# A nanobody on the helices of a bAvd-like protein

The starting design is a nanobody that sits against a mostly helical surface of its target, a bAvd-like domain-containing protein from the Parcubacteria group.

Target: MTELKICYLLWHSFLIDLPRLTRYTLGVKIDNLFTELLGITIAAQYTKRTDKLEFLEELNRKFDNLKYFITILWEAKGLSAGKYAQLSQKLTRIGQMLGGWIALLKRNSPN

Starting design: EVQLVESGGGLVQPGGSLRLSCAASGSNLDIFGAAWYRQAPGKGRELVAGITDENLIDYADSVKGRFTISRDNAKNTLYLQMNSLRPEDTAVYYCAFLIYNERTGRSSEYWGQGTLVTVSS

Here is the predicted structure of the unmutated complex.
């Protein structure tokens, strides 16, 4: 959760510097995905363990979409290479944490 | 290279208490999650308790109010305080750690060998 919030604040700090065309199209889409992801992480805190896996899997799917759109923004030159690198580092860590928890919660054998 | 060392299991009377420990060897470990699982004879493995690096905690319904999960970040150690033990708590208990390796950009899960807890008169 904390890592996703930090990543969003970093993204949000970049939002004002986006080219106007991409800011109001892809920039808004990315921002909406971020806030949806944050909302899902909060909801997962108040959910029974069996439902938490469903929330985490939904989060993971939406997170993959977020990564894809950020990559498109960089390819469309809306985001500098340095800004993309900073975001990508945080996104990689978040994706690995999500995948690790999903795998652990699916385990039904210690071996 | 990361090794988990479990301790604290044993034989105890119903109503008794035990404290399980699980310490991870290594330095500068980025542990972002940890859990205790248990497996009773003839049954599948079940999650007992889990804890995040932000201390968000979840328990199996069967142990709520009796078991307490905690961690010591300075020692990379996970604990399970088990109070008011019942015969149905008899199982092999396993710890698991989720660790992120910043150098490789990958996460991995690590498991202990298991420690037997027997609750019997």

Each verdict on binding comes from assessing a predicted interface, so structures and outcomes alike are computed, not measured. Numbering is sequential along each chain and follows no antibody scheme.

Binder Phe32 (CDR1), Thr52 (CDR2) and Leu98 (CDR3), with framework Tyr37 and Trp111, cover a nonpolar patch formed by target Met97, Gly100, Trp101 and Leu104. Around it, binder Asp30, Asp58 and Glu109 form salt bridges with target Arg93, Lys52 and Arg107, respectively, while binder Tyr100 and Ser107 meet target Gln96. Every step makes mutations in the binder, starting from the best design so far.

## CDR2 and the target's basic side chains

Step 1. Given Asp53→Glu and Tyr59→Trp, binding is expected to improve. Binder Asp53 only grazes target Met97, whereas the longer glutamate forms a salt bridge with target Arg93. Binder Trp59 loses the tyrosine's backbone hydrogen bond to target Arg49, and binder Leu47 stops packing there. The glutamate's reach may help, but neither mutation is tested alone. Both are carried forward.

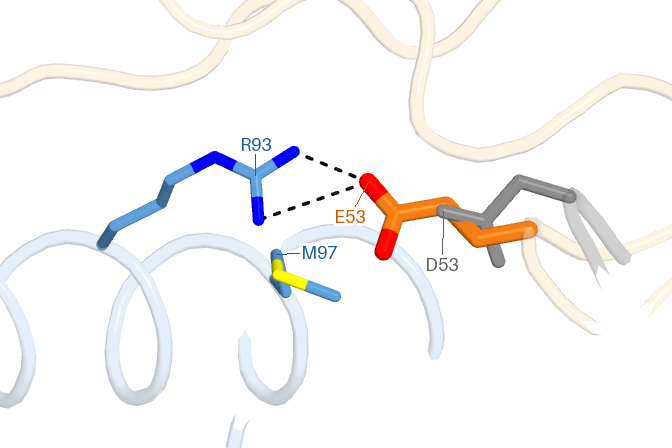
Asp53→Glu beside target Arg93 and Met97, with the old side chain gray, the new one orange and target residues blue. Only one of the repeated predictions is pictured each time, with dashes for its possible hydrogen bonds; only those that persist from model to model count as bonds in the text.

Step 2. Carrying Ile51→Tyr, Asp58→Gln and Gly105→His, the nanobody is predicted to bind about as well as the best design so far. Binder position 58 trades target Arg49 for Leu105, while binder positions 51 and 105 remain marginal. Binder Glu53 gives up its salt bridge and rests against target Trp101. Gains and losses may cancel, and the mutations are not kept.

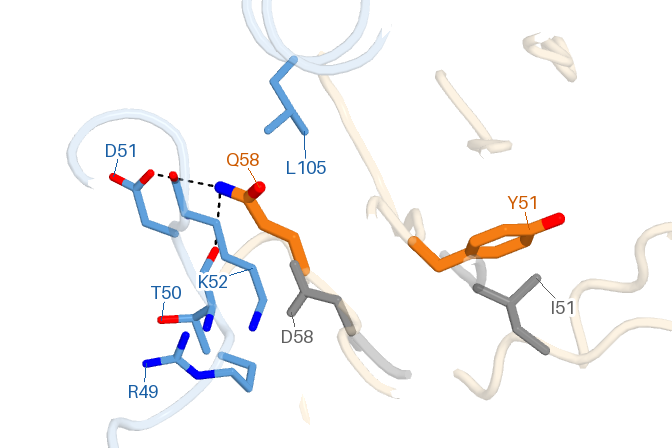
Asp58→Gln and Ile51→Tyr, with target Arg49, Lys52 and Leu105.

## CDR1 and CDR3 around target Arg93 and Gln96

Step 3. Judged against the best design so far, Gly33→Phe and Tyr100→Asp greatly diminish predicted binding. The variant cannot be placed reliably, so its contacts are unknown. Binder Gly33 previously brushed target Trp101, and binder Tyr100 lay against target Arg93 and Gln96. A short carboxylate may replace that broad ring poorly, though the new phenylalanine could also contribute.

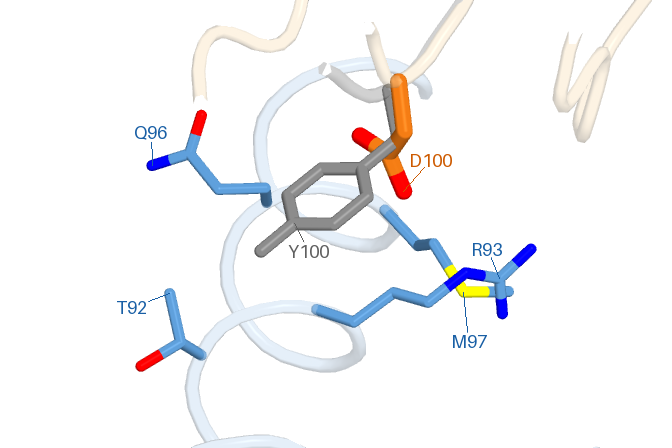
Tyr100→Asp laid onto the earlier design's pose, with target Arg93 and Gln96.

Step 4. When it comes to Asp30→Arg and Leu98→Met, predicted binding gets far worse, and no dependable pose emerges. Arginine puts a positive charge where binder Asp30 paired with target Arg93, so repulsion is plausible. Methionine also substitutes a more flexible chain for the leucine that covered target Gly100, Trp101 and Leu104.

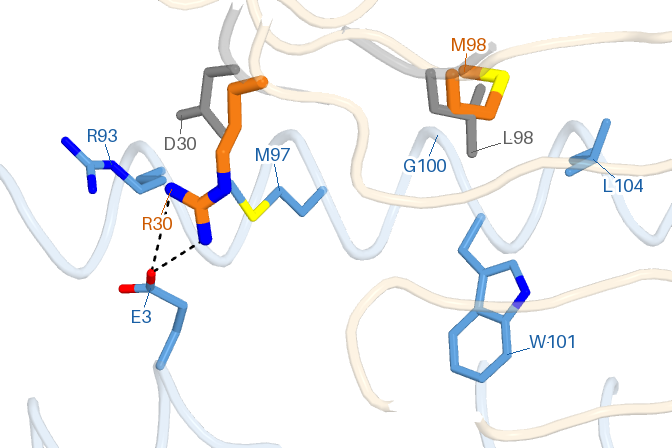
Leu98→Met and Asp30→Arg, with target Arg93, Gly100, Trp101 and Leu104.

Step 5. Given Gly33→Ala and Tyr100→Gly, much weaker binding is expected, and the binder's placement is uncertain. Glycine removes the whole side chain that lay on target Arg93 and Gln96, and may loosen CDR3. This again suggests that binder Tyr100 matters, although position 33 has changed with it both times.

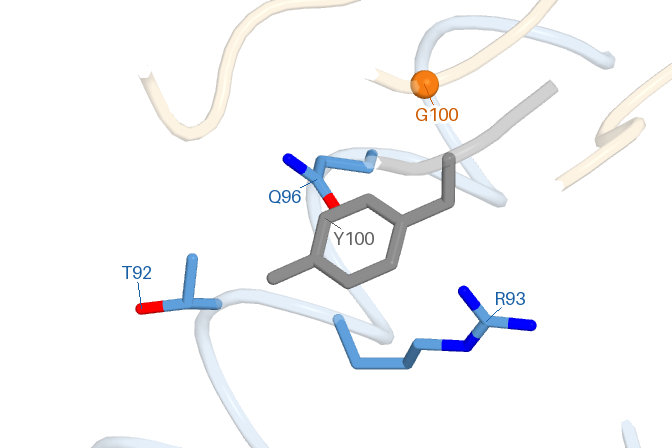
Tyr100→Gly, with target Thr92, Arg93 and Gln96.

Step 6. Carrying Asp30→Tyr, Glu53→Leu and Ser107→Thr, the nanobody is modelled as binding far worse than the best design so far. Both salt bridges to target Arg93 disappear: the tyrosine merely leans on it, and the leucine turns to target Met97. Binder Thr107 keeps some hydrogen bonding to target Gln96 but loses its packing. The new nonpolar contacts apparently do not make up for these losses.

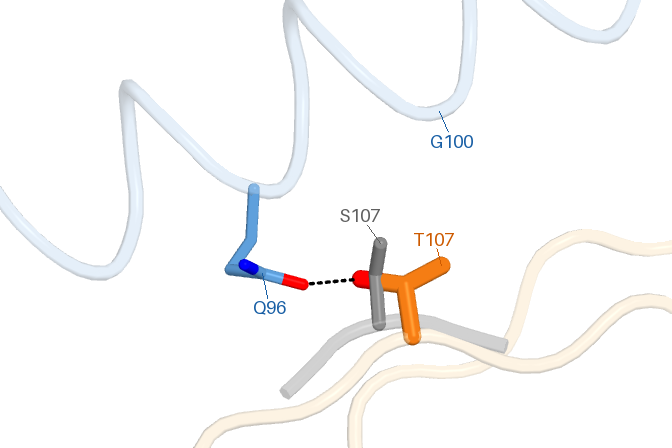
Ser107→Thr, with target Gln96 and Gly100.

Step 7. Against the best design so far, Asp30→Asn, Phe32→Leu and Ser107→Arg sharply reduce computed binding, leaving no trustworthy pose. Neutral asparagine cannot form a salt bridge with target Arg93, and arginine may be too long where serine hydrogen-bonded to target Gln96. The binder's ring on target Met97 and Trp101 also goes, but its share cannot be separated.

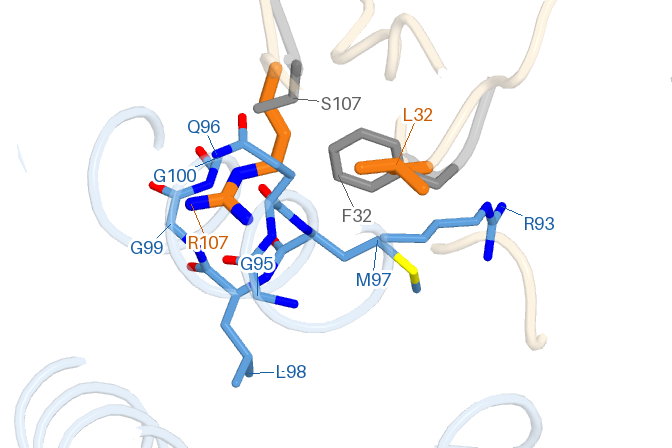
Ser107→Arg and Phe32→Leu laid onto the earlier design's pose, with target Arg93, Gln96 and Met97.

## The surfaces near target Arg49 and Leu104

Step 8. With Ala34→Thr, Thr52→Val and Asp58→Trp, predicted binding gets worse. Binder positions 34 and 52 meet target Trp101 much as before. The new tryptophan leaves target Arg49 and spreads over target Lys52, Leu56, Trp101 and Leu105. Meanwhile, binder Glu53 loses its salt bridge and binder Leu47 its backbone hydrogen bond to target Asn108. Added bulk may come at the expense of polar contacts elsewhere.

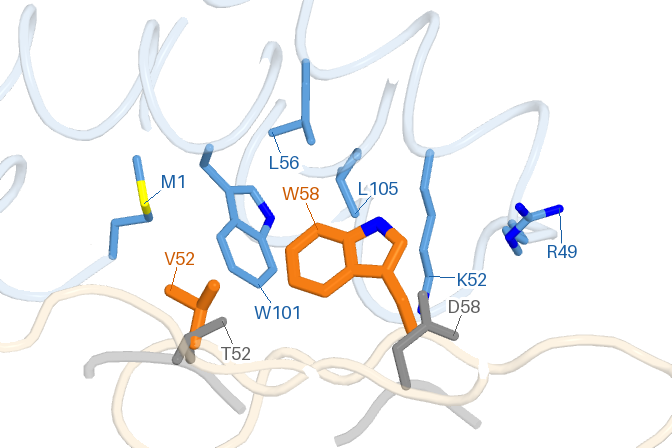
Asp58→Trp and Thr52→Val, with target Arg49, Lys52, Leu56, Trp101 and Leu105.

Step 9. Given Ala35→Ser and Trp59→Arg, binding is expected to fall steeply. The serine, like the alanine, only skims target Leu104, but the arginine comes close to target Arg49, and the like charges probably repel. The pose shifts, with binder Phe32 no longer resting on target Trp101, nor binder Tyr37 on target Leu104.

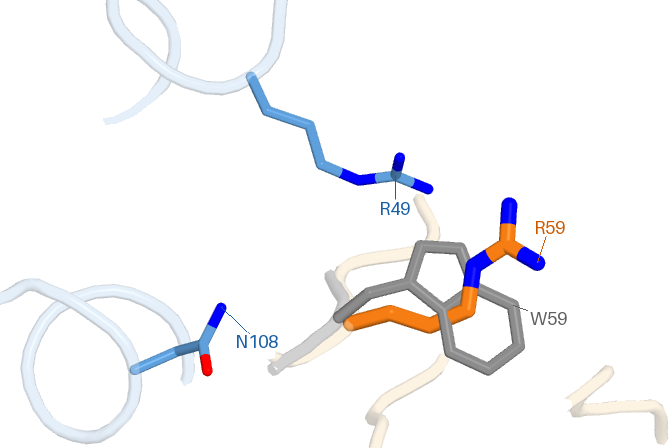
Trp59→Arg, with the old binder laid onto the new pose, beside target Arg49 and Asn108.

Step 10. Carrying Gly33→Ser, Leu98→Ile and Glu109→Asp, the nanobody is predicted to bind worse than the best design so far. The serine gains contact with target Gly100 and Leu104, the isoleucine exchanges target Gly100 and Trp101 for Ala103, and the aspartate still pairs with target Arg107. However, the binder moves, losing the Asp30 salt bridge and the packing of Phe32 on target Met97 and Trp101, which may explain the decline. The step 1 design stands.

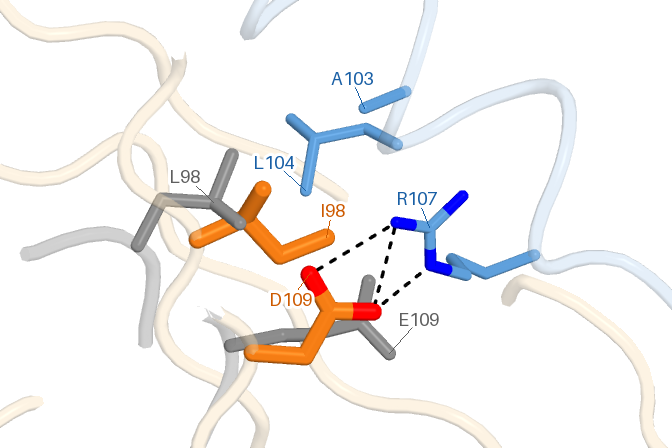
Leu98→Ile and Glu109→Asp, with the old binder laid onto the new pose, beside target Ala103, Leu104 and Arg107.

## The loops around target Met97

Step 11. Judged against the best design so far, Phe32→Leu, Thr52→Leu and Asn55→Tyr confer improved predicted binding. Binder Leu32 lies on target Arg93 and Met97, giving up Trp101, while binder Leu52 keeps target Trp101 and adds Met97. Binder Tyr55 reaches target Thr2 and Gln45, where asparagine had no lasting contact. Binder Glu53 swaps its salt bridge for hydrogen bonds to the backbone of target Thr2 and Glu3.

Fuller coverage of the nonpolar patch is a plausible cause, and Phe32→Leu now seems unlikely to explain step 7 alone. All three mutations are carried forward.

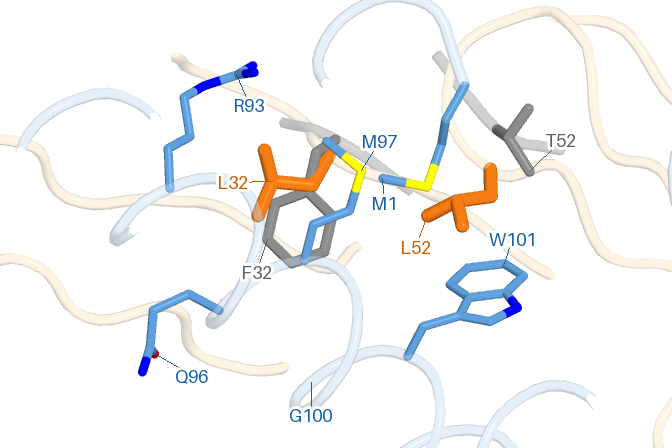
Phe32→Leu and Thr52→Leu, with target Arg93, Met97 and Trp101.

Step 12. As for Asp30→Tyr, Leu52→Arg and Tyr100→Asp, modelled binding gets far worse, with no reliable placement. The variant removes an acid paired with target Arg93 and the ring on target Arg93 and Gln96. It also puts a charge where leucine covered target Met97 and Trp101. Any of these could be costly.

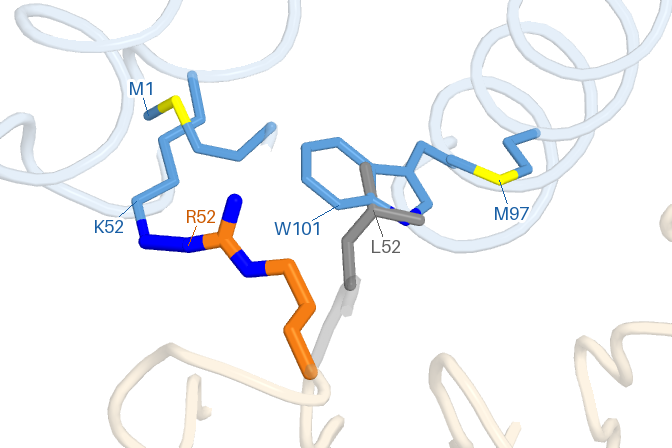
Leu52→Arg, with target Lys52, Met97 and Trp101.

Step 13. Given Tyr55→Asn, Leu98→Thr and Gly105→Gln, greatly diminished binding is expected, and the pose is unresolved. The reversion removes the ring that met target Thr2 and Gln45. Threonine is smaller and more polar than leucine, so it may cover target Gly100 and Trp101 poorly. Binder Gly105 made too little contact to suggest an explanation.

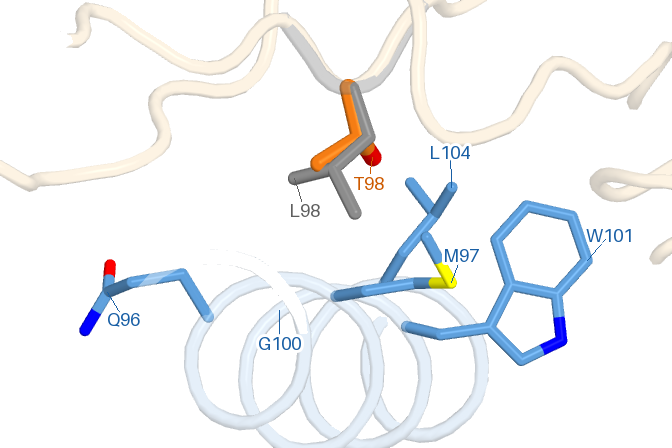
Leu98→Thr laid onto the earlier design's pose, with target Gly100, Trp101 and Leu104.

Step 14. Carrying Leu52→Tyr, Tyr100→Phe and Gly105→Ala, the nanobody is predicted to bind far worse than the best design so far. Without a credible pose, the reasons are tentative. Tyrosine may be too bulky against target Met97 and Trp101, the hydroxyl of binder Tyr100 may matter near target Arg93 and Gln96, or both.

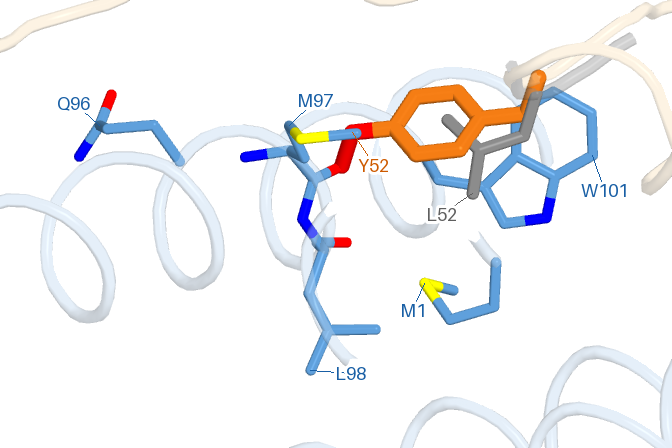
Leu52→Tyr, with target Met1, Met97 and Trp101.

## The face around target Trp101

Step 15. Compared with the best design so far, Asp58→Arg, Leu98→Lys and Tyr100→Arg give much poorer computed binding and no convincing pose. The arginines replace residues near target Arg49 and Arg93, where repulsion is likely. The lysine puts a charge in place of nonpolar contact with target Gly100 and Trp101.

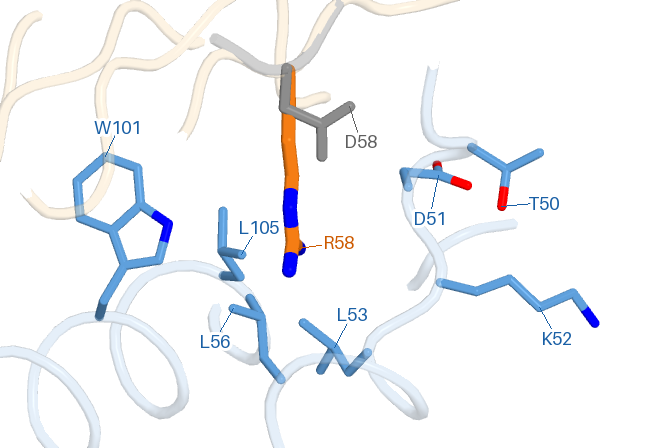
Asp58→Arg laid onto the earlier design's pose, with target Lys52, Trp101 and Leu105.

Step 16. When it comes to Gly50→Arg and Ala96→Glu, predicted binding gets far worse, and the complex cannot be modelled with confidence. The small original residues lightly touch target Trp101 and Leu104, respectively. Long, charged replacements probably lack both room and water beside these nonpolar side chains. The step 11 design stands.

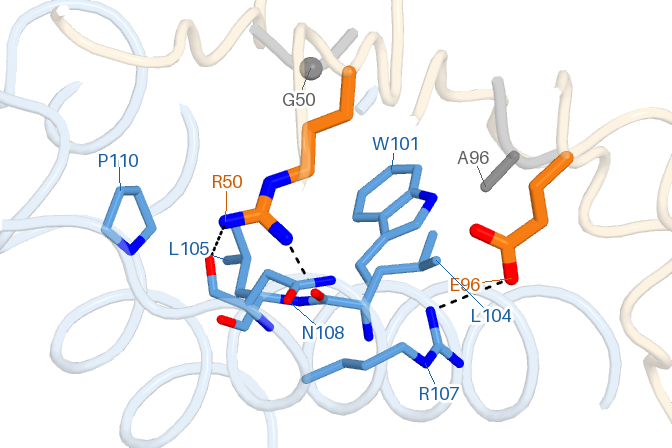
Gly50→Arg and Ala96→Glu, with target Trp101, Leu104 and Arg107.

Step 17. Given Gly33→Leu, Leu56→Ile and Gly105→Glu, binding is expected to improve. Where glycine only grazed target Trp101, binder Leu33 covers target Gly100, Trp101 and Leu104. Binder Ile56 loses the leucine's contact with target Ala44, and binder Glu105 just brushes target Gln89 and Thr92. Nearby, binder Ala35 settles on target Leu104, while binder Leu98 leaves target Gly100. Leu33 plausibly fills a gap over the patch, though no variant isolates it. All three mutations are kept.

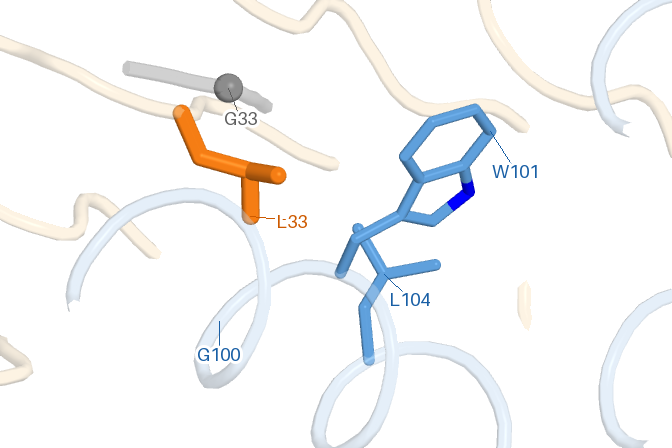
Gly33→Leu, with target Gly100, Trp101 and Leu104.

## The interface as a whole

The best design overall comes from step 17 and carries Phe32→Leu, Gly33→Leu, Thr52→Leu, Asp53→Glu, Asn55→Tyr, Leu56→Ile, Tyr59→Trp and Gly105→Glu. Its interface is modelled confidently, and its predicted binding is far better than the starting design's.

Final design: EVQLVESGGGLVQPGGSLRLSCAASGSNLDILLAAWYRQAPGKGRELVAGILEEYIIDWADSVKGRFTISRDNAKNTLYLQMNSLRPEDTAVYYCAFLIYNERTERSSEYWGQGTLVTVSS

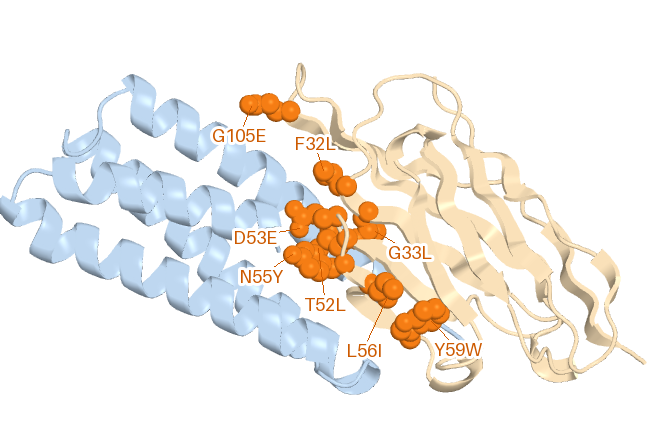
The final complex, with the target pale blue, the binder pale orange and side chains that differ from the start as orange spheres.

Because the mutations come in groups, preferences at single positions are inferences. The predictions favor leucines at binder positions 32, 33 and 52, covering target Met97, Gly100, Trp101 and Leu104 with support from binder Ala35 and Tyr37. Around that center, they favor acids at binder positions 30, 58 and 109, facing target Arg93, Arg49 with Lys52, and Arg107, although glutamine appears tolerable at 58. They also favor binder Tyr100 and Ser107 against target Gln96, and hydrogen bonds from binder Glu53, Glu54 and Tyr55 to the target's N-terminus.

The predictions argue against positive charges facing the target's basic residues, charged side chains on its nonpolar patch, and replacing binder Asp30, Leu98, Tyr100 or Ser107, since every variant that changes one of these has poorer predicted binding.